# Substitutions in a minibinder against a gamma-glutamylcyclotransferase AIG2-like protein

The binder covers a surface of helices and adjoining loops on its target, a bacterial gamma-glutamylcyclotransferase AIG2-like domain-containing protein. This surface includes a largely nonpolar helical patch, a region where a tyrosine lies among acidic residues, and a stretch bearing threonine, lysine and histidine.

Target sequence: MSSPPPTFSEHLFSYGTLQLEPVQLATFGRKLDGREDAMPGYAMTMLKIDDPEVVATSGKTHHPVVAYTGQSGDRVTGTVFAITPEELQHADDYEVDSYRRDRVVLESGVAAWVYVDATSPRPA

Starting binder, 65 residues: QKSNLELLREIIAYMKKSKDPNFIKKLSKAMKKLIKRLEKEGYKVVIFYEKIGGRLHYFFPEVSQ

The predicted pose of the binder on its target:
Amino acid sequence: MSSPPPTFSEHLFSYGTLQLEPVQLATFGRKLDGREDAMPGYAMTMLKIDDPEVVATSGKTHHPVVAYTGQSGDRVTGTVFAITPEELQHADDYEVDSYRRDRVVLESGVAAWVYVDATSPRPA
Amino acid sequence: QKSNLELLREIIAYMKKSKDPNFIKKLSKAMKKLIKRLEKEGYKVVIFYEKIGGRLHYFFPEVSQ
């Protein structure tokens, strides 16, 4: 029996800014190694921006969001990372104001955490 | 081996290229963390607001020693 595996016991799936190296370095203090993956039953949708100040400054009336649809043909591609429980807390700190953390089984079979819009329907 | 100043500049570059306000908002959280680190390293950080869509809304820090 070899020594226990490293503390990279959590998986995080990202389709957004956590895929960017400078965000990873700022958030986690290291570049993450990731693999391409996808989460089934989710789709990119366009959600109306409620804040008129944001509409005025950005020139946008809608923004892309990922939401659970439950449709077997829907999928969202992104990157899965193996991280520590401490790093999951850092990801929570980065995401918490705007998103809910969900549990998802990716197409690879990996169970991972993902941050989705707080208004997304919950998977059954 | 990237410095915190280099990372801040990369984040700002991503923010300036984007028209997605959620993407910019998320990057601003990383930017604020890097600014705090740069201040601890002895840099002075000056925040400028950039006018977009006729209203002052985005700020882009400039850093000096």

At the start, binder residues L7, E10, I11 and Y14 in helix 1 gather around target P22. In helix 2, binder K26 and K29 lie against target Y94, while binder L34 and R37 meet target A26. All structures and binding changes described here are computed predictions, not measurements. Each mutant is made from the best binder so far, called the working design, and is compared with it. Substitutions always refer to the binder.

1. The K19G/P21V/F23N mutant is predicted to bind more strongly than the starting design. In the loop before helix 2, glycine replaces a lysine that grazed target K60, and it lightly touches target I49, V54, S58, K60 and H63. Within the helix, V21 gives up the proline's contact with target K60, and N23 only brushes target T17, where the phenylalanine had packed. Binder N22, K25 and K26 all gain contact with target V96, although other interactions disappear, including the salt bridge from binder K29 to target D97. A more flexible loop and a smaller side chain may let the helix settle differently, but no single substitution can be credited. All three are carried forward.

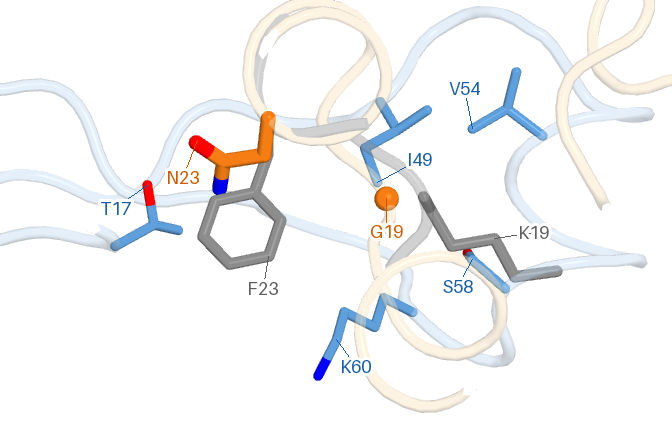
K19G and F23N are shown with the old binder laid onto the new pose, old side chains in gray, new ones in orange, and target T17, I49, V54, S58 and K60 in blue. In every panel, a dashed line is a polar contact in that particular model; only those that persist from model to model count as bonds in the text.

2. G19D/R37V is expected to make the binder looser than the working design. The loop aspartate has only glancing contacts with target K60, H63 and P64. In helix 2, R37 had rested on target A26 and hydrogen-bonded to the backbone of target L25 and A26. Valine is short, has no side-chain donor and makes no lasting contact, which plausibly explains the decline. Binder I11 also leaves target V23. Neither substitution is kept.

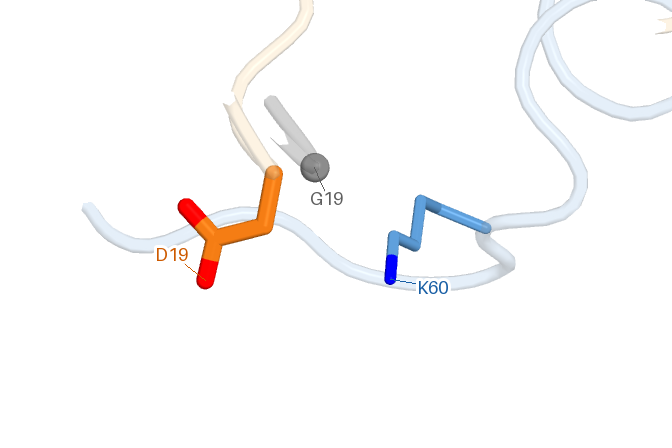
G19D appears beside target K60, with the old binder laid onto the new pose.

3. Against the working design, Q1H/Y14L/K26H loses on predicted binding. Binder position 1 stays out of the interface, while L14 keeps the tyrosine's contact with target L20 and adds target P22. H26 still packs in the region around target Y94, but a hydrogen bond replaces the lysine's salt bridge to target E95. Histidine is mostly uncharged at neutral pH, so it may suit this acidic site less well. Contacts elsewhere are both gained and lost, with the salt bridge from binder K2 to target E21 among the losses. The working design stands.

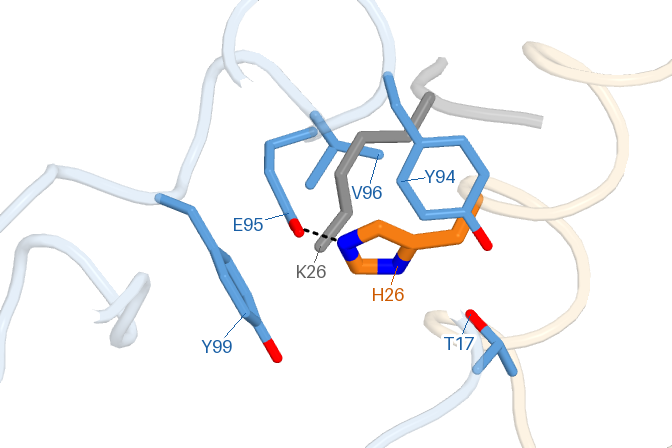
K26H is shown with target T17, Y94, E95, V96 and Y99.

4. The K25L/R37K mutant, built from the working design, is predicted to be much the weaker binder. It cannot be placed reliably on the target, so only the former contacts offer clues. Both positions lie in helix 2, where K25 had leaned on target V96 and R37 had bonded to the backbone of target L25 and A26. Lysine preserves the charge at position 37 but lacks arginine's reach and its broad array of hydrogen-bond donors. That difference may matter, though K25L could also contribute. The mutant is discarded.

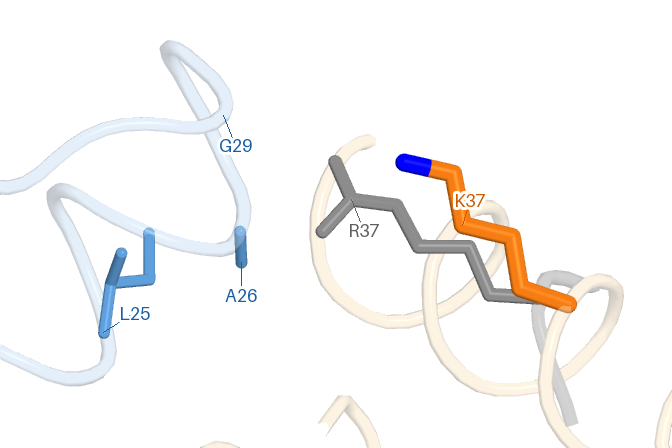
R37K is shown near target L25, A26 and G29, with the mutant laid onto the earlier design's pose.

5. With K29R/R37K/Y58I, the binder's predicted hold on the target loosens sharply, and no dependable bound arrangement emerges. All three original residues had formed hydrogen bonds to the target's backbone: K29 to target D93, Y94 and E95, R37 to target L25 and A26, and Y58, in strand 2, to target T57. Such bonds depend on distance and direction, so even exchanging lysine and arginine may disrupt them, and an isoleucine side chain cannot form one. None of these substitutions is retained.

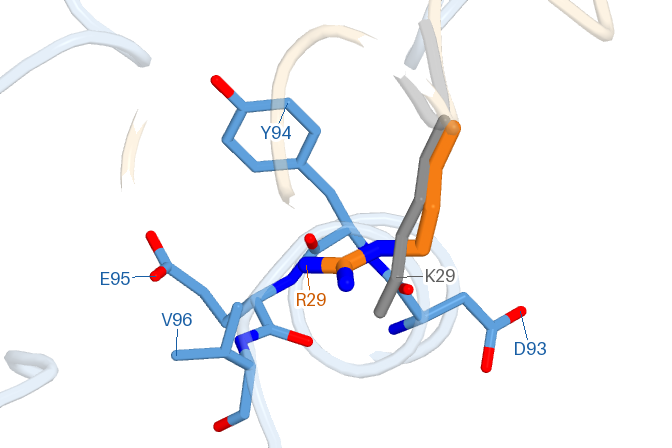
K29R is shown near target D93, Y94, E95 and V96, with the mutant overlaid on the earlier design's pose.

6. The L27F/R37Q mutant is computed to bind far less strongly. Its position on the target is uncertain. Binder L27, in helix 2, had only skimmed target T17, V23 and Y94, and a rigid aromatic ring may not fit the same space. Glutamine can donate hydrogen bonds, but it is neutral and shorter than arginine, and may fail to reach the backbone of target L25 and A26. The working design is unchanged.

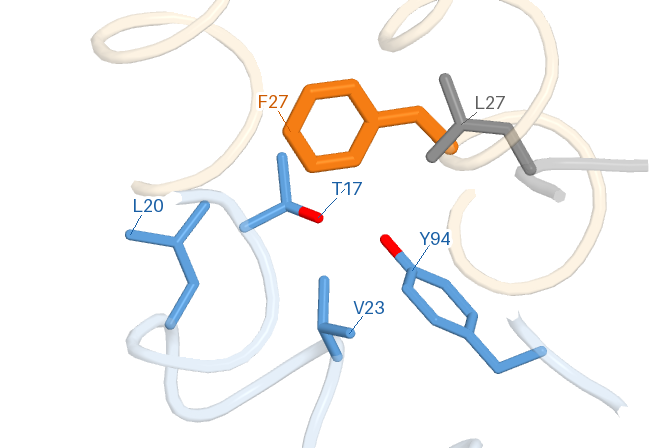
L27F is shown among target T17, L20, V23 and Y94.

7. V21P/Y58W is predicted to make the binder tighter than the working design. In strand 2, the tyrosine's hydrogen bond to the backbone of target T57 gives way to tryptophan packing against that residue. Binder position 21 returns to proline, with no persistent target contact before or after, and nearby N23 now rests on target T17. Proline often suits the first turn of a helix and may steady helix 2, while the larger ring at position 58 offers more packing surface. Either could account for the gain, and both enter the working design.

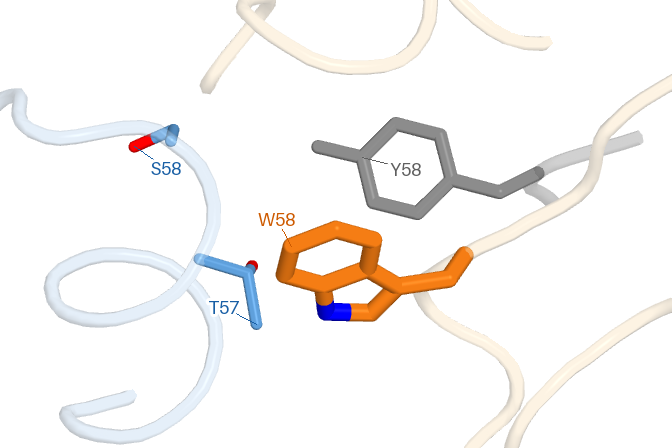
Y58W is shown beside target T57 and S58.

8. Against the working design, K17A/N22D/R55K is expected to tie on binding. Binder position 17, in helix 1, bonds to target K60 through its own backbone, so alanine preserves the link. D22 keeps the packing against target V96 and Y99 and adds a hydrogen bond to target S98, but brings a negative charge close to target D117. In strand 2, K55 trades the arginine's salt bridge to target D51 for one to target E53. The gains and costs may cancel, and the substitutions are not adopted.

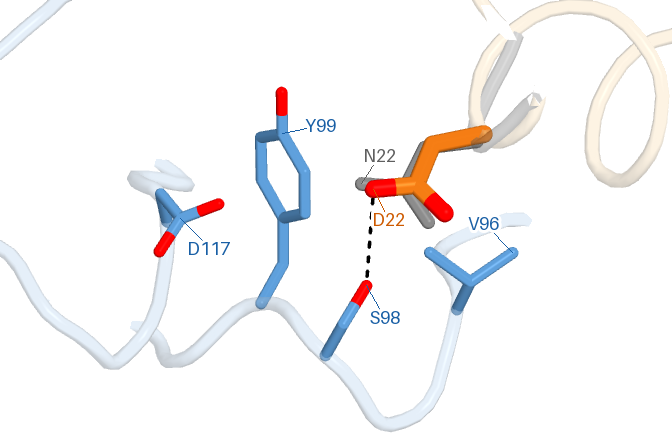
N22D is shown with target V96, S98, Y99 and D117.

9. Built from the working design, the D20N/L56K mutant is expected to be the weaker binder. Binder loop residue 20 lies against target H63 as either aspartate or asparagine, and residue 56, in strand 2, has no stable contact with the target in either form. The contacts do not explain the decline, and the mutant is set aside.

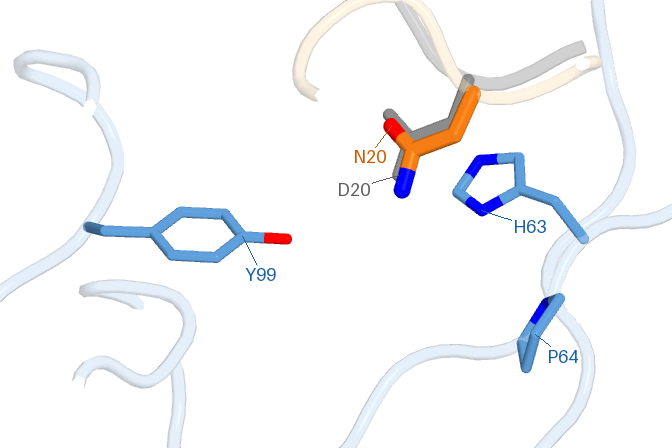
D20N is shown with target H63, P64 and Y99.

10. With K26R/K51M/L56K, the binder's modelled hold on the target tightens. R26 preserves the lysine's salt bridge to target E95 and its packing against target Y94, E95 and V96, and here it also reaches target Y99. Arginine's flat, charged end is well suited to a site that mixes acidic and aromatic groups. Binder positions 51 and 56, in the two strands, make no regular target contact before or after. K26R is therefore the most visible explanation, although it is not tested alone. All three substitutions are kept.

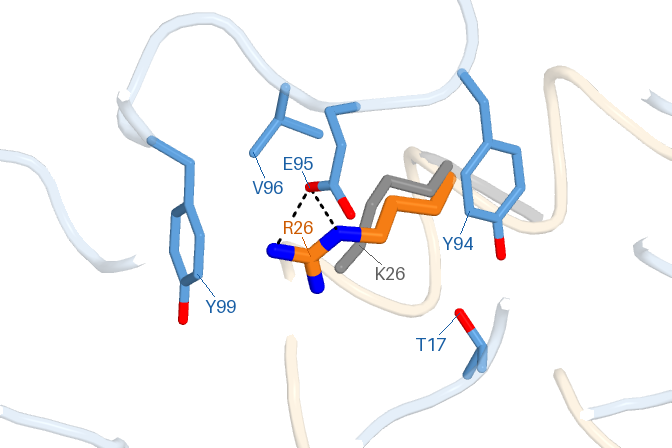
K26R is shown among target T17, Y94, E95, V96 and Y99.

11. The N22I/R37W mutant is predicted to bind much less strongly, and it yields no trustworthy model of the complex. In the working design, N22 touches target V96 and hydrogen-bonds to target S98, a bond that an isoleucine side chain cannot supply. At the other end of the helix 2 contact face, bulky tryptophan is unlikely to reproduce arginine's bonds to the backbone of target L25 and A26. The helix may thus lose two polar attachments at once. Both substitutions are dropped.

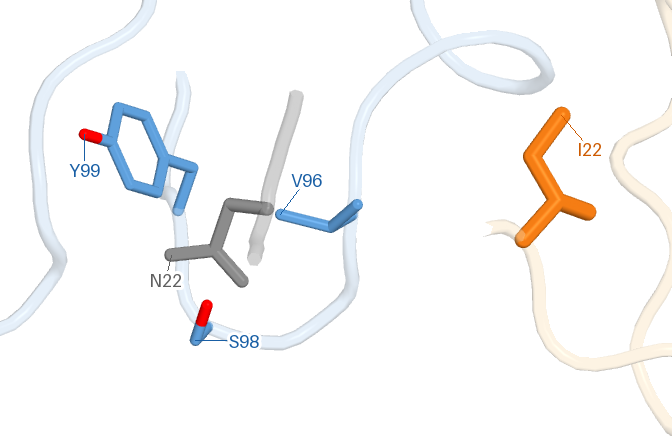
N22I is shown near target V96, S98 and Y99, with the mutant laid onto the earlier design's pose.

12. G19D/I35V/R55K is expected to leave the binder neither tighter nor looser. In place of glycine's several faint contacts, D19 packs against target K60 and forms a salt bridge with it. However, binder K17 loses its backbone bond to that lysine, and binder D20 leaves target H63. K55 gives up the arginine's salt bridge to target D51 and merely grazes target T57, while binder position 35, in helix 2, stays outside the interface. The new ion pair may simply offset the losses. The working design remains as it was.

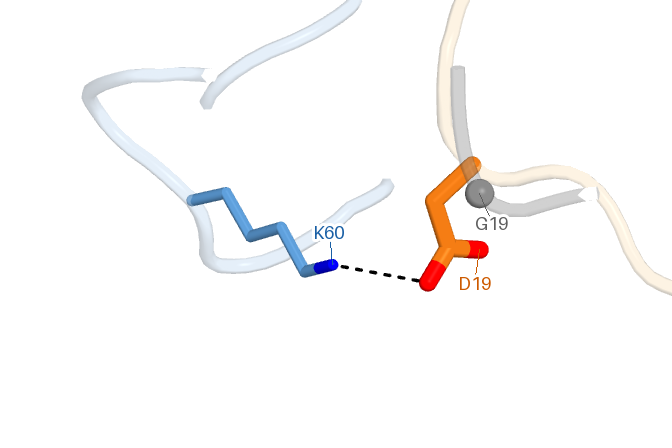
G19D is shown next to target K60, with the old binder overlaid on the new pose.

13. Against the working design, K16N/G19D wins on predicted binding. In helix 1, N16 loses the lysine's light contact with target T57 and S58. D19 again lies against target K60, this time without a salt bridge, and the same contacts of binder K17 and D20 disappear. These changes offer no clear reason for the gain. G19D has now appeared in a loss, a tie and a win, which suggests that the accompanying residues matter. Both substitutions join the working design.

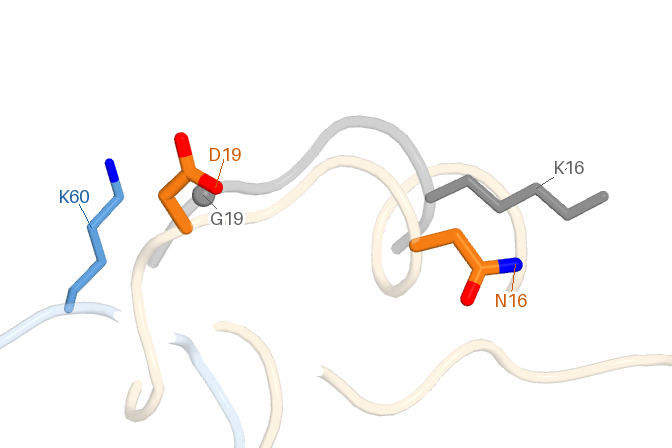
G19D and K16N are shown with target K60, the old binder laid onto the new pose.

14. The K25R/R26H mutant, made from the new working design, is computed to be the weaker binder. R25 stays against target V96 and adds a salt bridge to target D97. H26 hydrogen-bonds to target E95 and the backbone of target V96, but the salt bridge to target E95 is gone. Elsewhere, several contacts form, while binder N22 leaves target V96. As in mutant 3, histidine at position 26 accompanies a decline, suggesting that added contacts do not make up for losing a positive charge there. Neither substitution is carried forward.

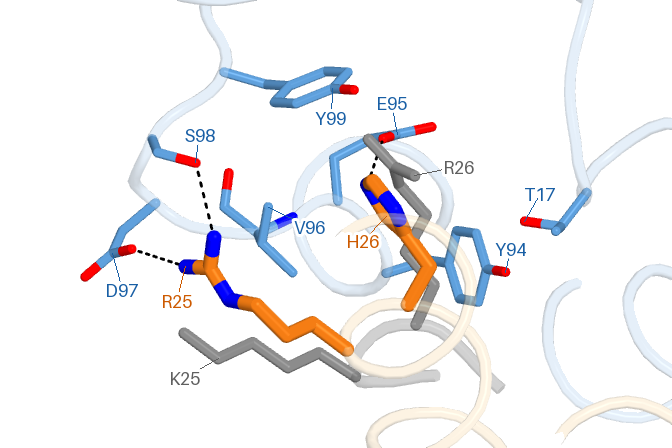
R26H and K25R are shown with target T17, Y94, E95, V96, D97, S98 and Y99.

15. With I11M/R26E/L34V, the binder's hold is predicted to loosen greatly. No reliable placement is found, so the explanation rests on the former contacts. R26E puts a negative charge where arginine had paired with target E95, probably turning attraction into repulsion. The other substitutions alter the nonpolar fit of binder I11 against target P22 and V23, and of binder L34 against target A26, and may add to the damage. The mutant is rejected.

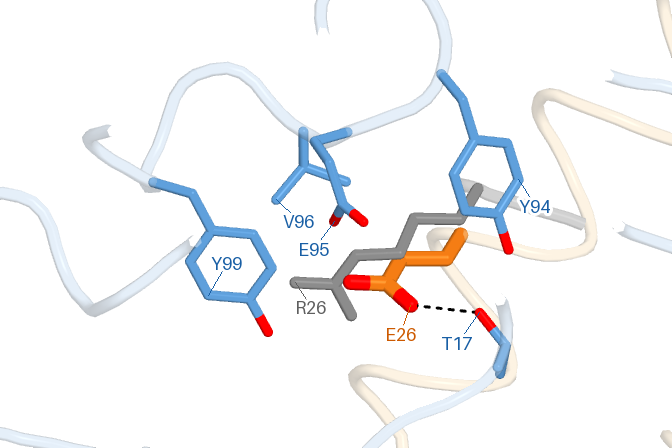
R26E is shown with target T17, Y94, E95, V96 and Y99.

16. The I11F/K25Y/K29H mutant is expected to bind far more weakly, and how it would sit on the target is unclear. Phenylalanine may crowd target P22 and V23, where binder I11 had fitted, and tyrosine brings a bulky ring to the position beside target V96. Histidine is shorter than K29 and may miss its bonds to the backbone of target D93 and E95. The three effects cannot be separated, and the working design is retained.

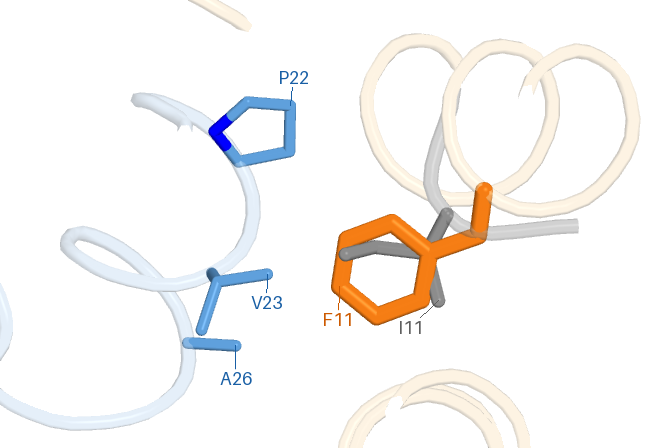
I11F is shown beside target P22, V23 and A26.

The best design overall is mutant 13, which is predicted to bind far more strongly than the start and has a confidently modelled interface. It carries K16N/K19D/F23N/K26R/K51M/L56K/Y58W relative to the starting binder.

Final sequence: QKSNLELLREIIAYMNKSDDPNNIKRLSKAMKKLIKRLEKEGYKVVIFYEMIGGRKHWFFPEVSQ

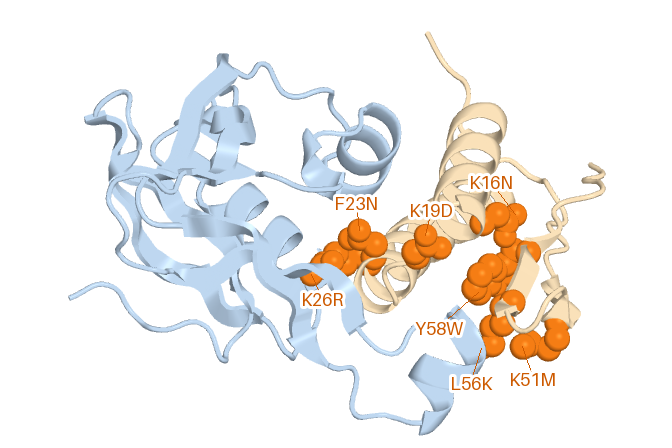
The whole final complex is shown with the target in pale blue, the binder in pale orange, and the side chains that differ from the start as orange spheres.

The predictions favor a binder whose two helices carry most of the interface. Binder L7, E10, I11 and Y14 cover target P22 and its nonpolar neighbors, with binder L34 against target A26. Aliphatic side chains appear to suit positions 7, 11 and 34. Around the start of helix 2, the favored design uses compact residues: D19 against target K60, P21 against target V54, N22 against target V96 and N23 against target T17. Binder K25 also covers target V96. Tryptophan at binder position 58 accompanies a predicted gain, though it is not among the final contacts.

The clearest predicted preferences are for three long, positive side chains on helix 2: arginine at 26 to pair with target E95, lysine at 29 to bond to the backbone of target D93 and E95, and arginine at 37 to bond to the backbone of target L25 and A26. Because substitutions were always made in groups, these preferences are inferences. The predictions argue against histidine or an acidic residue at 26, and counsel caution with aromatic rings at binder positions 11, 25 and 27. They also disfavor replacing K29 or R37, even with another positive residue, since every mutant that does so is predicted to bind less well.